# Designing an antibody Fv against a clostridial HMA domain-containing protein

The target was an HMA domain-containing protein from Clostridia.

Target sequence: MKTYKCEEMMCEGCVNRIKKGLDGAGIKNTVDLSVKTVTIDGDKDCEAAAVEILDDLGFSAVEV

Starting Fv, numbered sequentially along each chain: VH: QVQLQQSGAEVMKPGASVKISCKGTGYTFILSAIEWVKQRPGHGLERIGEIYPLTGKTNYNEKFRGKATFTADKSSKTAYMQLSSLTSEDSAVYYCARQDYEDYALDYWGQGTSVTVSS VL: DVLMTQTPLSLPVSLGDQASISCRSSQSLLDLLGEDLLEWYLQKPGQSPKLLIYKGSIRASGVPDRFSGSGSGTDFTLKISRVEAEDLGVYYCFQSFSYPYTFGGGTKLEIK

Co-folded model of the target and the binder:
Amino acid sequence: MKTYKCEEMMCEGCVNRIKKGLDGAGIKNTVDLSVKTVTIDGDKDCEAAAVEILDDLGFSAVEV
Amino acid sequence: QVQLQQSGAEVMKPGASVKISCKGTGYTFILSAIEWVKQRPGHGLERIGEIYPLTGKTNYNEKFRGKATFTADKSSKTAYMQLSSLTSEDSAVYYCARQDYEDYALDYWGQGTSVTVSS
Amino acid sequence: DVLMTQTPLSLPVSLGDQASISCRSSQSLLDLLGEDLLEWYLQKPGQSPKLLIYKGSIRASGVPDRFSGSGSGTDFTLKISRVEAEDLGVYYCFQSFSYPYTFGGGTKLEIK
């Protein structure tokens, strides 16, 4: 389980886009707008895929 | 270019099982779900369910629970559907399709695999 | 389950006519992003289905501009401004809003 900081996460629209993209790959996730974090519950392949999806959606992912 | 290549036609006897393959190339295979769709001769499209190759998570239409079983092999970029206890009702063309993770559309489809169950 | 009702079931046309196909869902397909999770597919005789329209109105890559999608929520329309012979086949709407995802019953476009 890893948590990433996404500074570009500014509103509920961003949250919904992130959740839709991660859910669309089957990745169990939690998104918290108040602290701008995405938590991935999965193996290293899931973590790598999540970072790729976040980048494709326009979000940076910094491990916290 | 994205391609979904399915295994060839199958002629089966009632009660047998068949396994259909769907190999995805030209994209990151694990990022997209694979949907499975049935079409009987002269009928419309009927969704069977999906697999997420990344996690192995599956979703089945209730009608096909116990009939269809999905698996995927990340290293070979191949999804599989097994149909068990075949009857004449299972005679159909079966498609796989890639579900885009961003907009959930079925943007690329395999060529179809014909399964004929004859006694 | 979300019921997808297409009308008409069969649509005979002459080449060059405008064609209009309706799809109605039993519940709204509008998501929290303001996008309709509704697609249109064409299956030509002997071929796999192909994506024409997604998000209710956006043409997929390579789809001619004579195809247009409109509507929102529960009522959707696919229009073909000038039917060509290559447009023959069965048109399906599909919702990817709520499990289980479902197809409409299909509309066969055929030349008179």

All structures and outcomes here were predicted by a model, and none was measured.

## 1. Heavy-chain Y to S at position 104

Heavy-chain Y104 lay against target K20 and G24 and hydrogen-bonded to their backbone. With serine in its place, computed binding went down, and the starting design remained the current lead. S104 only grazed K20, and light-chain L33 lost contact with target G13. Serine was probably too short to reach the backbone.

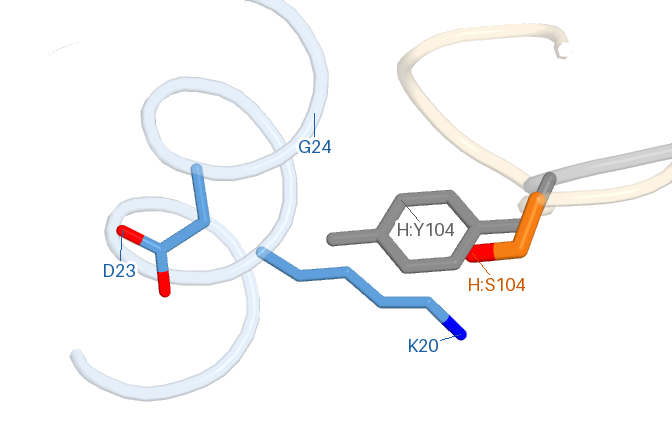
Heavy-chain Y (gray) to S (orange) at position 104, with target K20, D23 and G24 in blue. The close-ups each come from a single predicted structure, whose polar contacts are dashed; the text goes by what most predictions agree on, which may be fewer bonds.

## 2. Heavy-chain Y to Q at position 104

Glutamine, a longer polar residue, next replaced the same tyrosine beside target K20 and G24. This variant was inferior to the current lead by the score. Like serine, Q104 merely brushed K20, and the light-chain contact with target G13 disappeared. Both results suggested that tyrosine's rigid ring supplied packing while positioning its hydroxyl.

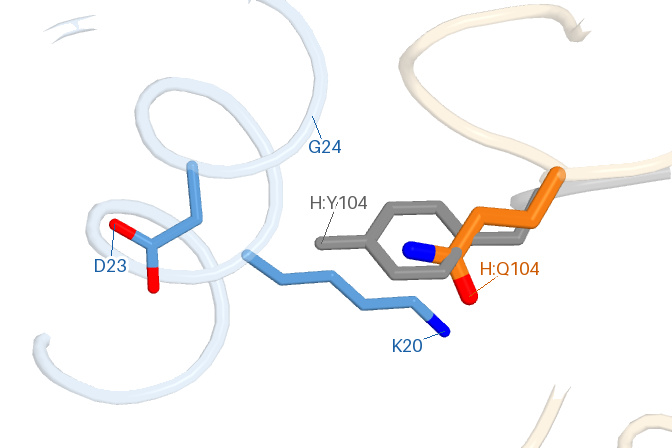
Heavy-chain Y to Q at position 104, beside target K20, D23 and G24.

## 3. Heavy-chain Y to E at position 52

Heavy-chain Y52 covered target G24, A25 and G26, where a helix gave way to a loop. The calculation disfavored glutamate here. E52 hardly reached A25 and G26, and the light chain lost contacts with target G13 and N16, although heavy-chain T28 gained packing and a hydrogen bond with the target's own E52. A flexible, charged side chain probably covered these small residues less well than a ring.

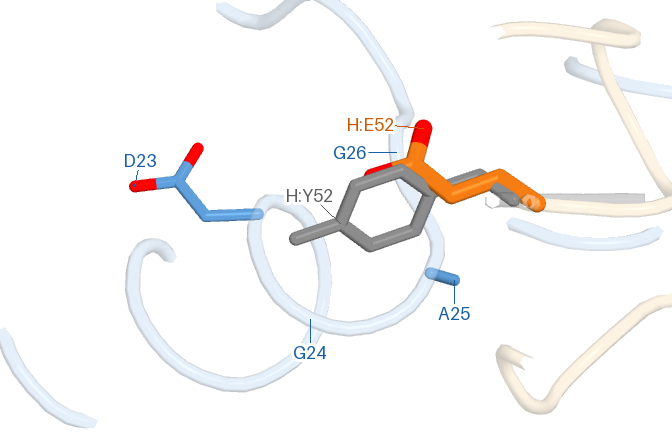
Heavy-chain Y to E at position 52, with target D23 through G26.

## 4. Heavy-chain Y to L at position 101

Heavy-chain Y101 rested on target G21, G24 and I53 and hydrogen-bonded to D56. Predicted affinity decreased sharply with leucine. The model could not place this variant reliably, so its contacts were unknown. Hydrophobicity alone was apparently insufficient, perhaps because glycines leave a flat helix surface suited to an aromatic ring.

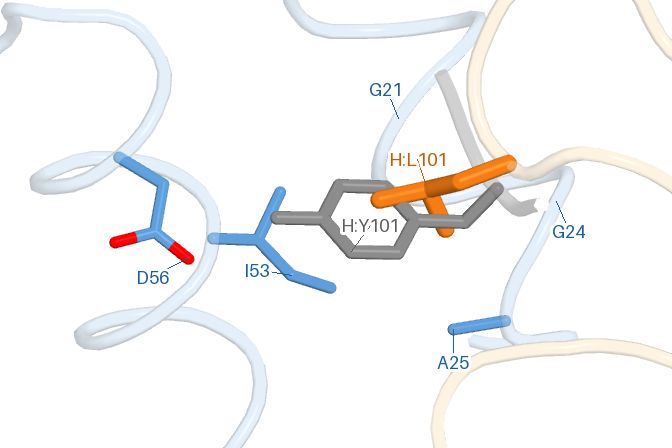
Heavy-chain Y to L at position 101, with target G21, G24, I53 and D56.

## 5. Heavy-chain I to W at position 30

Heavy-chain I30 had only a glancing contact with target A25. Tryptophan left computed binding about level and was not adopted. W30 made the same marginal contact, suggesting that its extra bulk went unused at the edge of the interface.

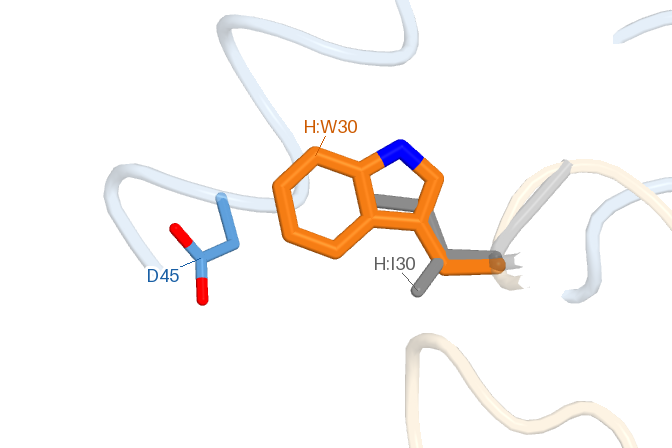
Heavy-chain I to W at position 30, with target D45.

## 6. Heavy-chain Y to W at position 101 and light-chain L to M at position 37

Before these mutations, heavy-chain Y101 contacted target G21, G24, I53 and D56, while light-chain L37 scarcely reached target K20. The double variant was superior by the score and became the current lead.

W101 gave up the hydrogen bond to D56 but spread across target G21, G24, A25, I53, D56 and L57, and M37 settled against K20. Heavy-chain K74 gained a salt bridge to target D43. Packing was lost between heavy-chain L31 and target E52, heavy-chain E102 and target L57, and light-chain L33 and target G13. The larger ring may have bridged the helices better, and flexible methionine may have fitted along the lysine, but neither mutation was tested alone.

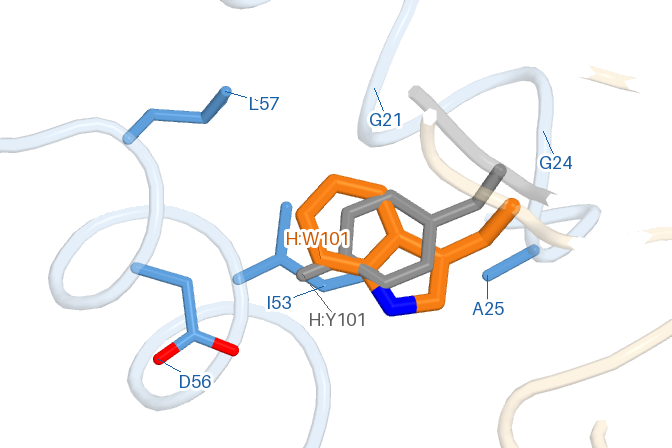
Heavy-chain Y to W at position 101, among target G21, G24, A25, I53, D56 and L57.

## 7. Heavy-chain E to K at position 102

In the current lead, heavy-chain E102 just skimmed target L57. Reversing its charge increased predicted affinity, and the mutation was carried forward. K102 formed a salt bridge with target D56, so an attraction had probably replaced a repulsion between acidic side chains.

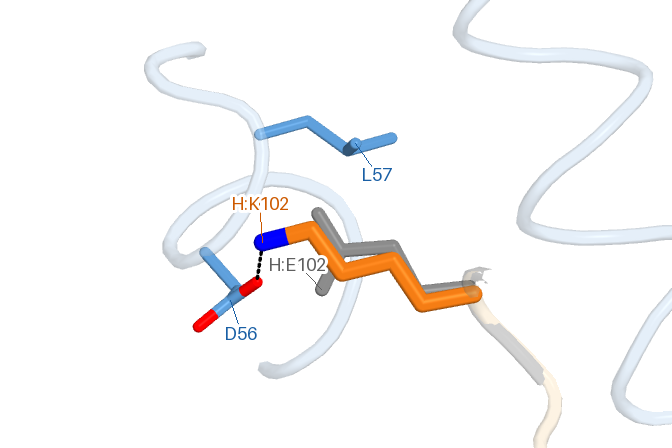
Heavy-chain E to K at position 102, near target D56 and L57.

## 8. Heavy-chain L to R at position 54 and light-chain E to W at position 35

Heavy-chain L54 nestled among target I27, D45, C46 and A49, and light-chain E35 formed a salt bridge with target K20. Computed binding went down steeply when both were replaced. No dependable model of the complex emerged. Arginine may have crowded a largely nonpolar site, and tryptophan could not preserve the salt bridge, but their effects could not be separated.

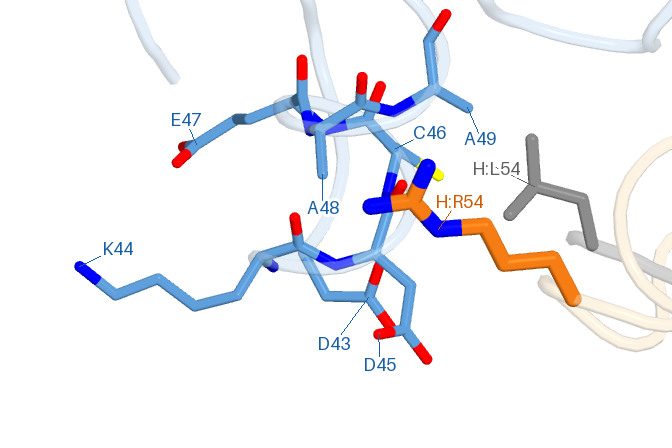
Heavy-chain L to R at position 54, overlaid on the earlier design's pose, with target D43 through A49.

## 9. Light-chain E to D at position 35

This mutation shortened light-chain E35, a partner of target K20, while keeping its charge. The calculation showed no clear preference, and glutamate stayed. D35 made no lasting target contact, which implied that the salt bridge contributed little, perhaps because light-chain D31 also paired with K20.

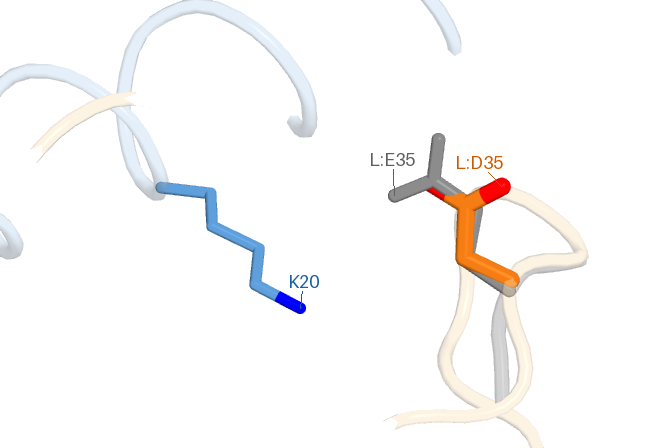
Light-chain E to D at position 35, with target K20.

## 10. Light-chain L to I at position 33

Light-chain L33 leaned on target N16 and R17. Predicted affinity was essentially unchanged with isoleucine, so leucine was retained. I33 kept both contacts and added target K20. Either isomer seemed adequate here, and an added contact did not guarantee a gain.

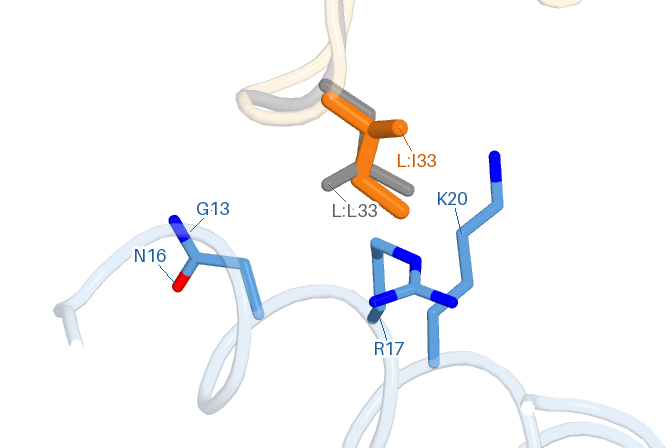
Light-chain L to I at position 33, with target G13, N16, R17 and K20.

## 11. Heavy-chain Y to R at position 52

Arginine replaced the heavy-chain ring lying over target G24, A25 and G26. By the score, the variant was inferior to the current lead. R52 touched G26 and hydrogen-bonded to the G24 backbone, while heavy-chain T55 lost its hydrogen bond to the G26 backbone. The new bond apparently could not repay that loss and the reduced packing.

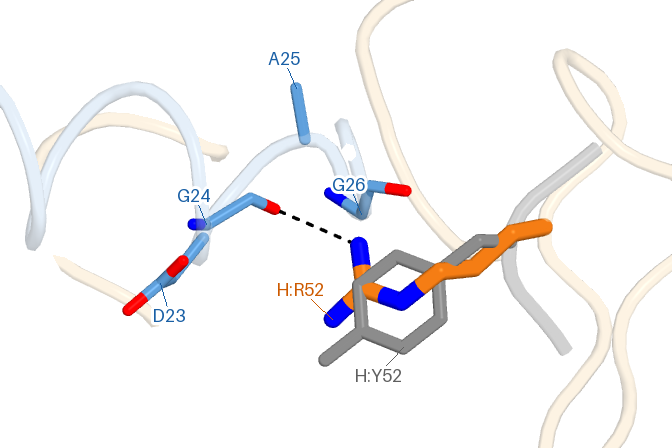
Heavy-chain Y to R at position 52, beside target D23 through G26.

## 12. Heavy-chain L to Y at position 31 and Y to H at position 52

Heavy-chain L31 sat against target A49 and I53, and heavy-chain Y52 against target G24 through G26. Together the mutations left computed binding about the same, and neither was kept.

Y31 contacted target A49 and E52, hydrogen-bonding to the latter. H52 lay on target A25 and G26 and hydrogen-bonded to the G26 backbone. Heavy-chain I30 gained contact with target D45, while heavy-chain L54 lost target A49. Histidine's ring may have stood in for tyrosine's, or a gain at one position may have masked a loss at the other.

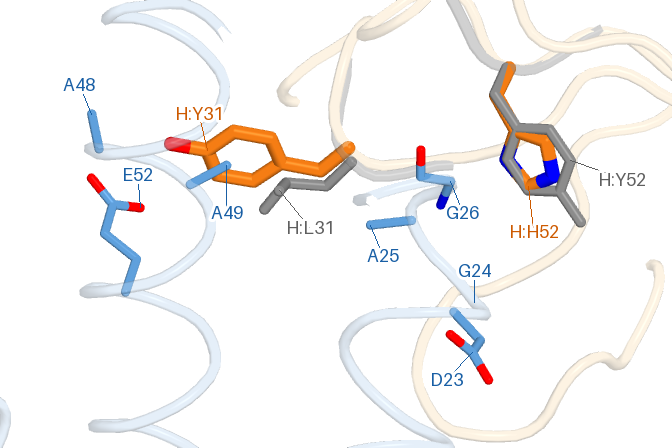
Heavy-chain L to Y at position 31 and Y to H at position 52, with target G24, A25, G26, A49 and E52.

## 13. Heavy-chain Y to T at position 52

The heavy-chain tyrosine over target G24 through G26 next became threonine. Predicted affinity decreased. T52 made only faint contact with A25 and G26. Glutamate, arginine and threonine had all fallen short despite their different charges, pointing to the missing ring as the likely common cause.

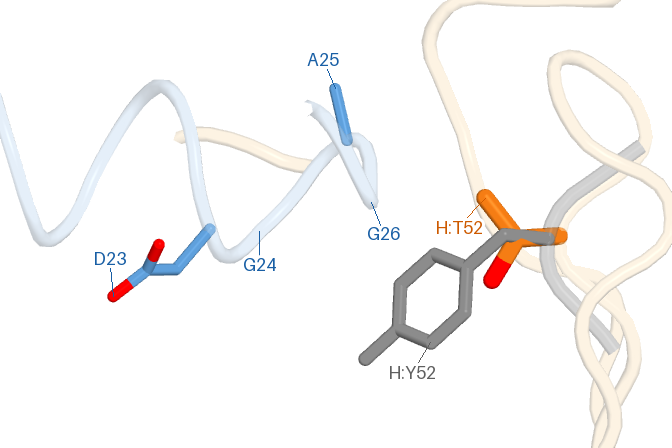
Heavy-chain Y to T at position 52, near target D23 through G26.

## 14. Heavy-chain S to D at position 32

Heavy-chain S32 had no persistent contact with the target. The calculation favored aspartate, and this variant became the current lead. D32 had no stable target partner either, so the contacts did not explain the gain.

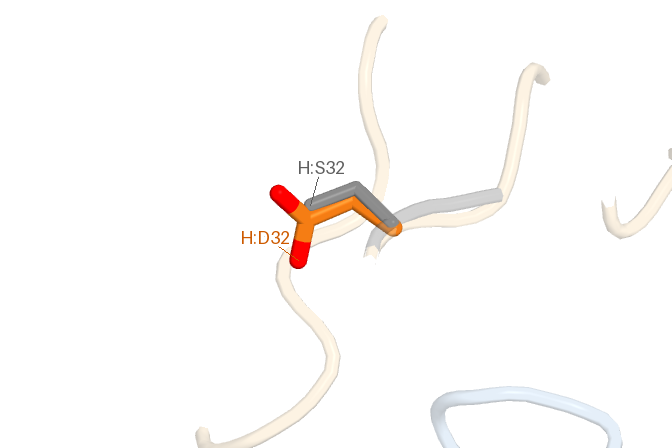
Heavy-chain S to D at position 32, with no target residue near enough to draw.

## 15. Heavy-chain T to A at position 55

Heavy-chain T55 hydrogen-bonded to the backbone of target G26. With alanine, predicted affinity held roughly steady, and threonine was retained. A55 only brushed target G26 and C46. The hydrogen bond therefore seemed dispensable, possibly because water could satisfy the backbone instead.

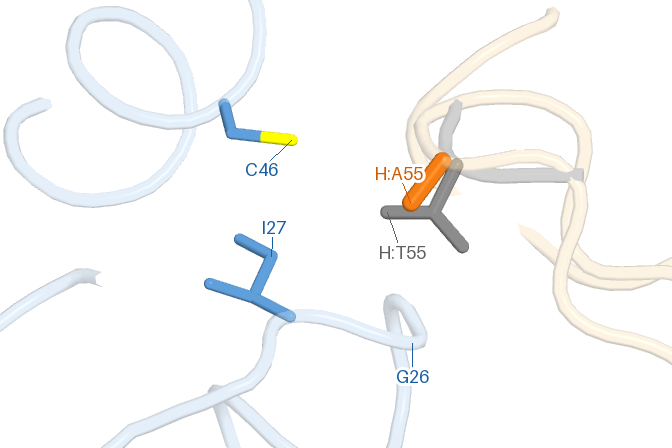
Heavy-chain T to A at position 55, with target G26, I27 and C46.

## The final design and what the predictions favored

Variant 14 was the best overall, far superior to the start by the score. It carried heavy-chain S to D at position 32, Y to W at position 101 and E to K at position 102, plus light-chain L to M at position 37.

Final sequence: VH: QVQLQQSGAEVMKPGASVKISCKGTGYTFILDAIEWVKQRPGHGLERIGEIYPLTGKTNYNEKFRGKATFTADKSSKTAYMQLSSLTSEDSAVYYCARQDWKDYALDYWGQGTSVTVSS VL: DVLMTQTPLSLPVSLGDQASISCRSSQSLLDLLGEDMLEWYLQKPGQSPKLLIYKGSIRASGVPDRFSGSGSGTDFTLKISRVEAEDLGVYYCFQSFSYPYTFGGGTKLEIK

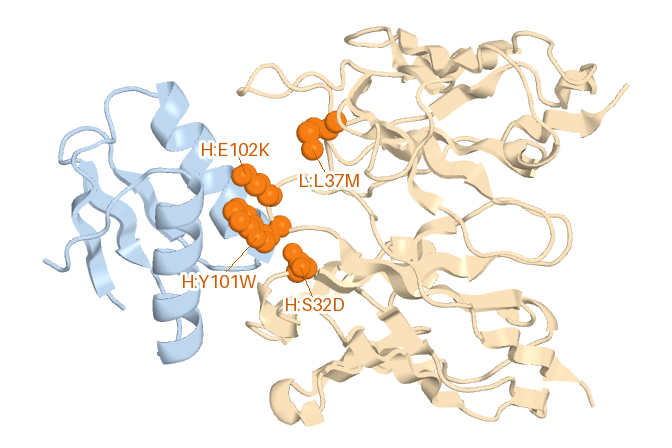
The final complex, with the target pale blue, the binder pale orange and side chains changed from the start as orange spheres.

The predictions favored aromatic rings at heavy-chain positions 52, 101 and 104, covering the small residues around target G24. Around them, they favored a positive charge at heavy-chain position 102 facing target D56 and, for unclear reasons, aspartate at heavy-chain position 32. Heavy-chain W101 and light-chain M37 were favored as a pair.

The final model also placed nonpolar heavy-chain L54 against target I27 and C46, heavy-chain K74 by target D43 and D45, and light-chain D31 by target K20, although no variant isolated their contributions.

The calculation disfavored every nonaromatic replacement tried for the three central rings, most strongly leucine at heavy-chain position 101. It also strongly disfavored combining heavy-chain R54 with light-chain W35.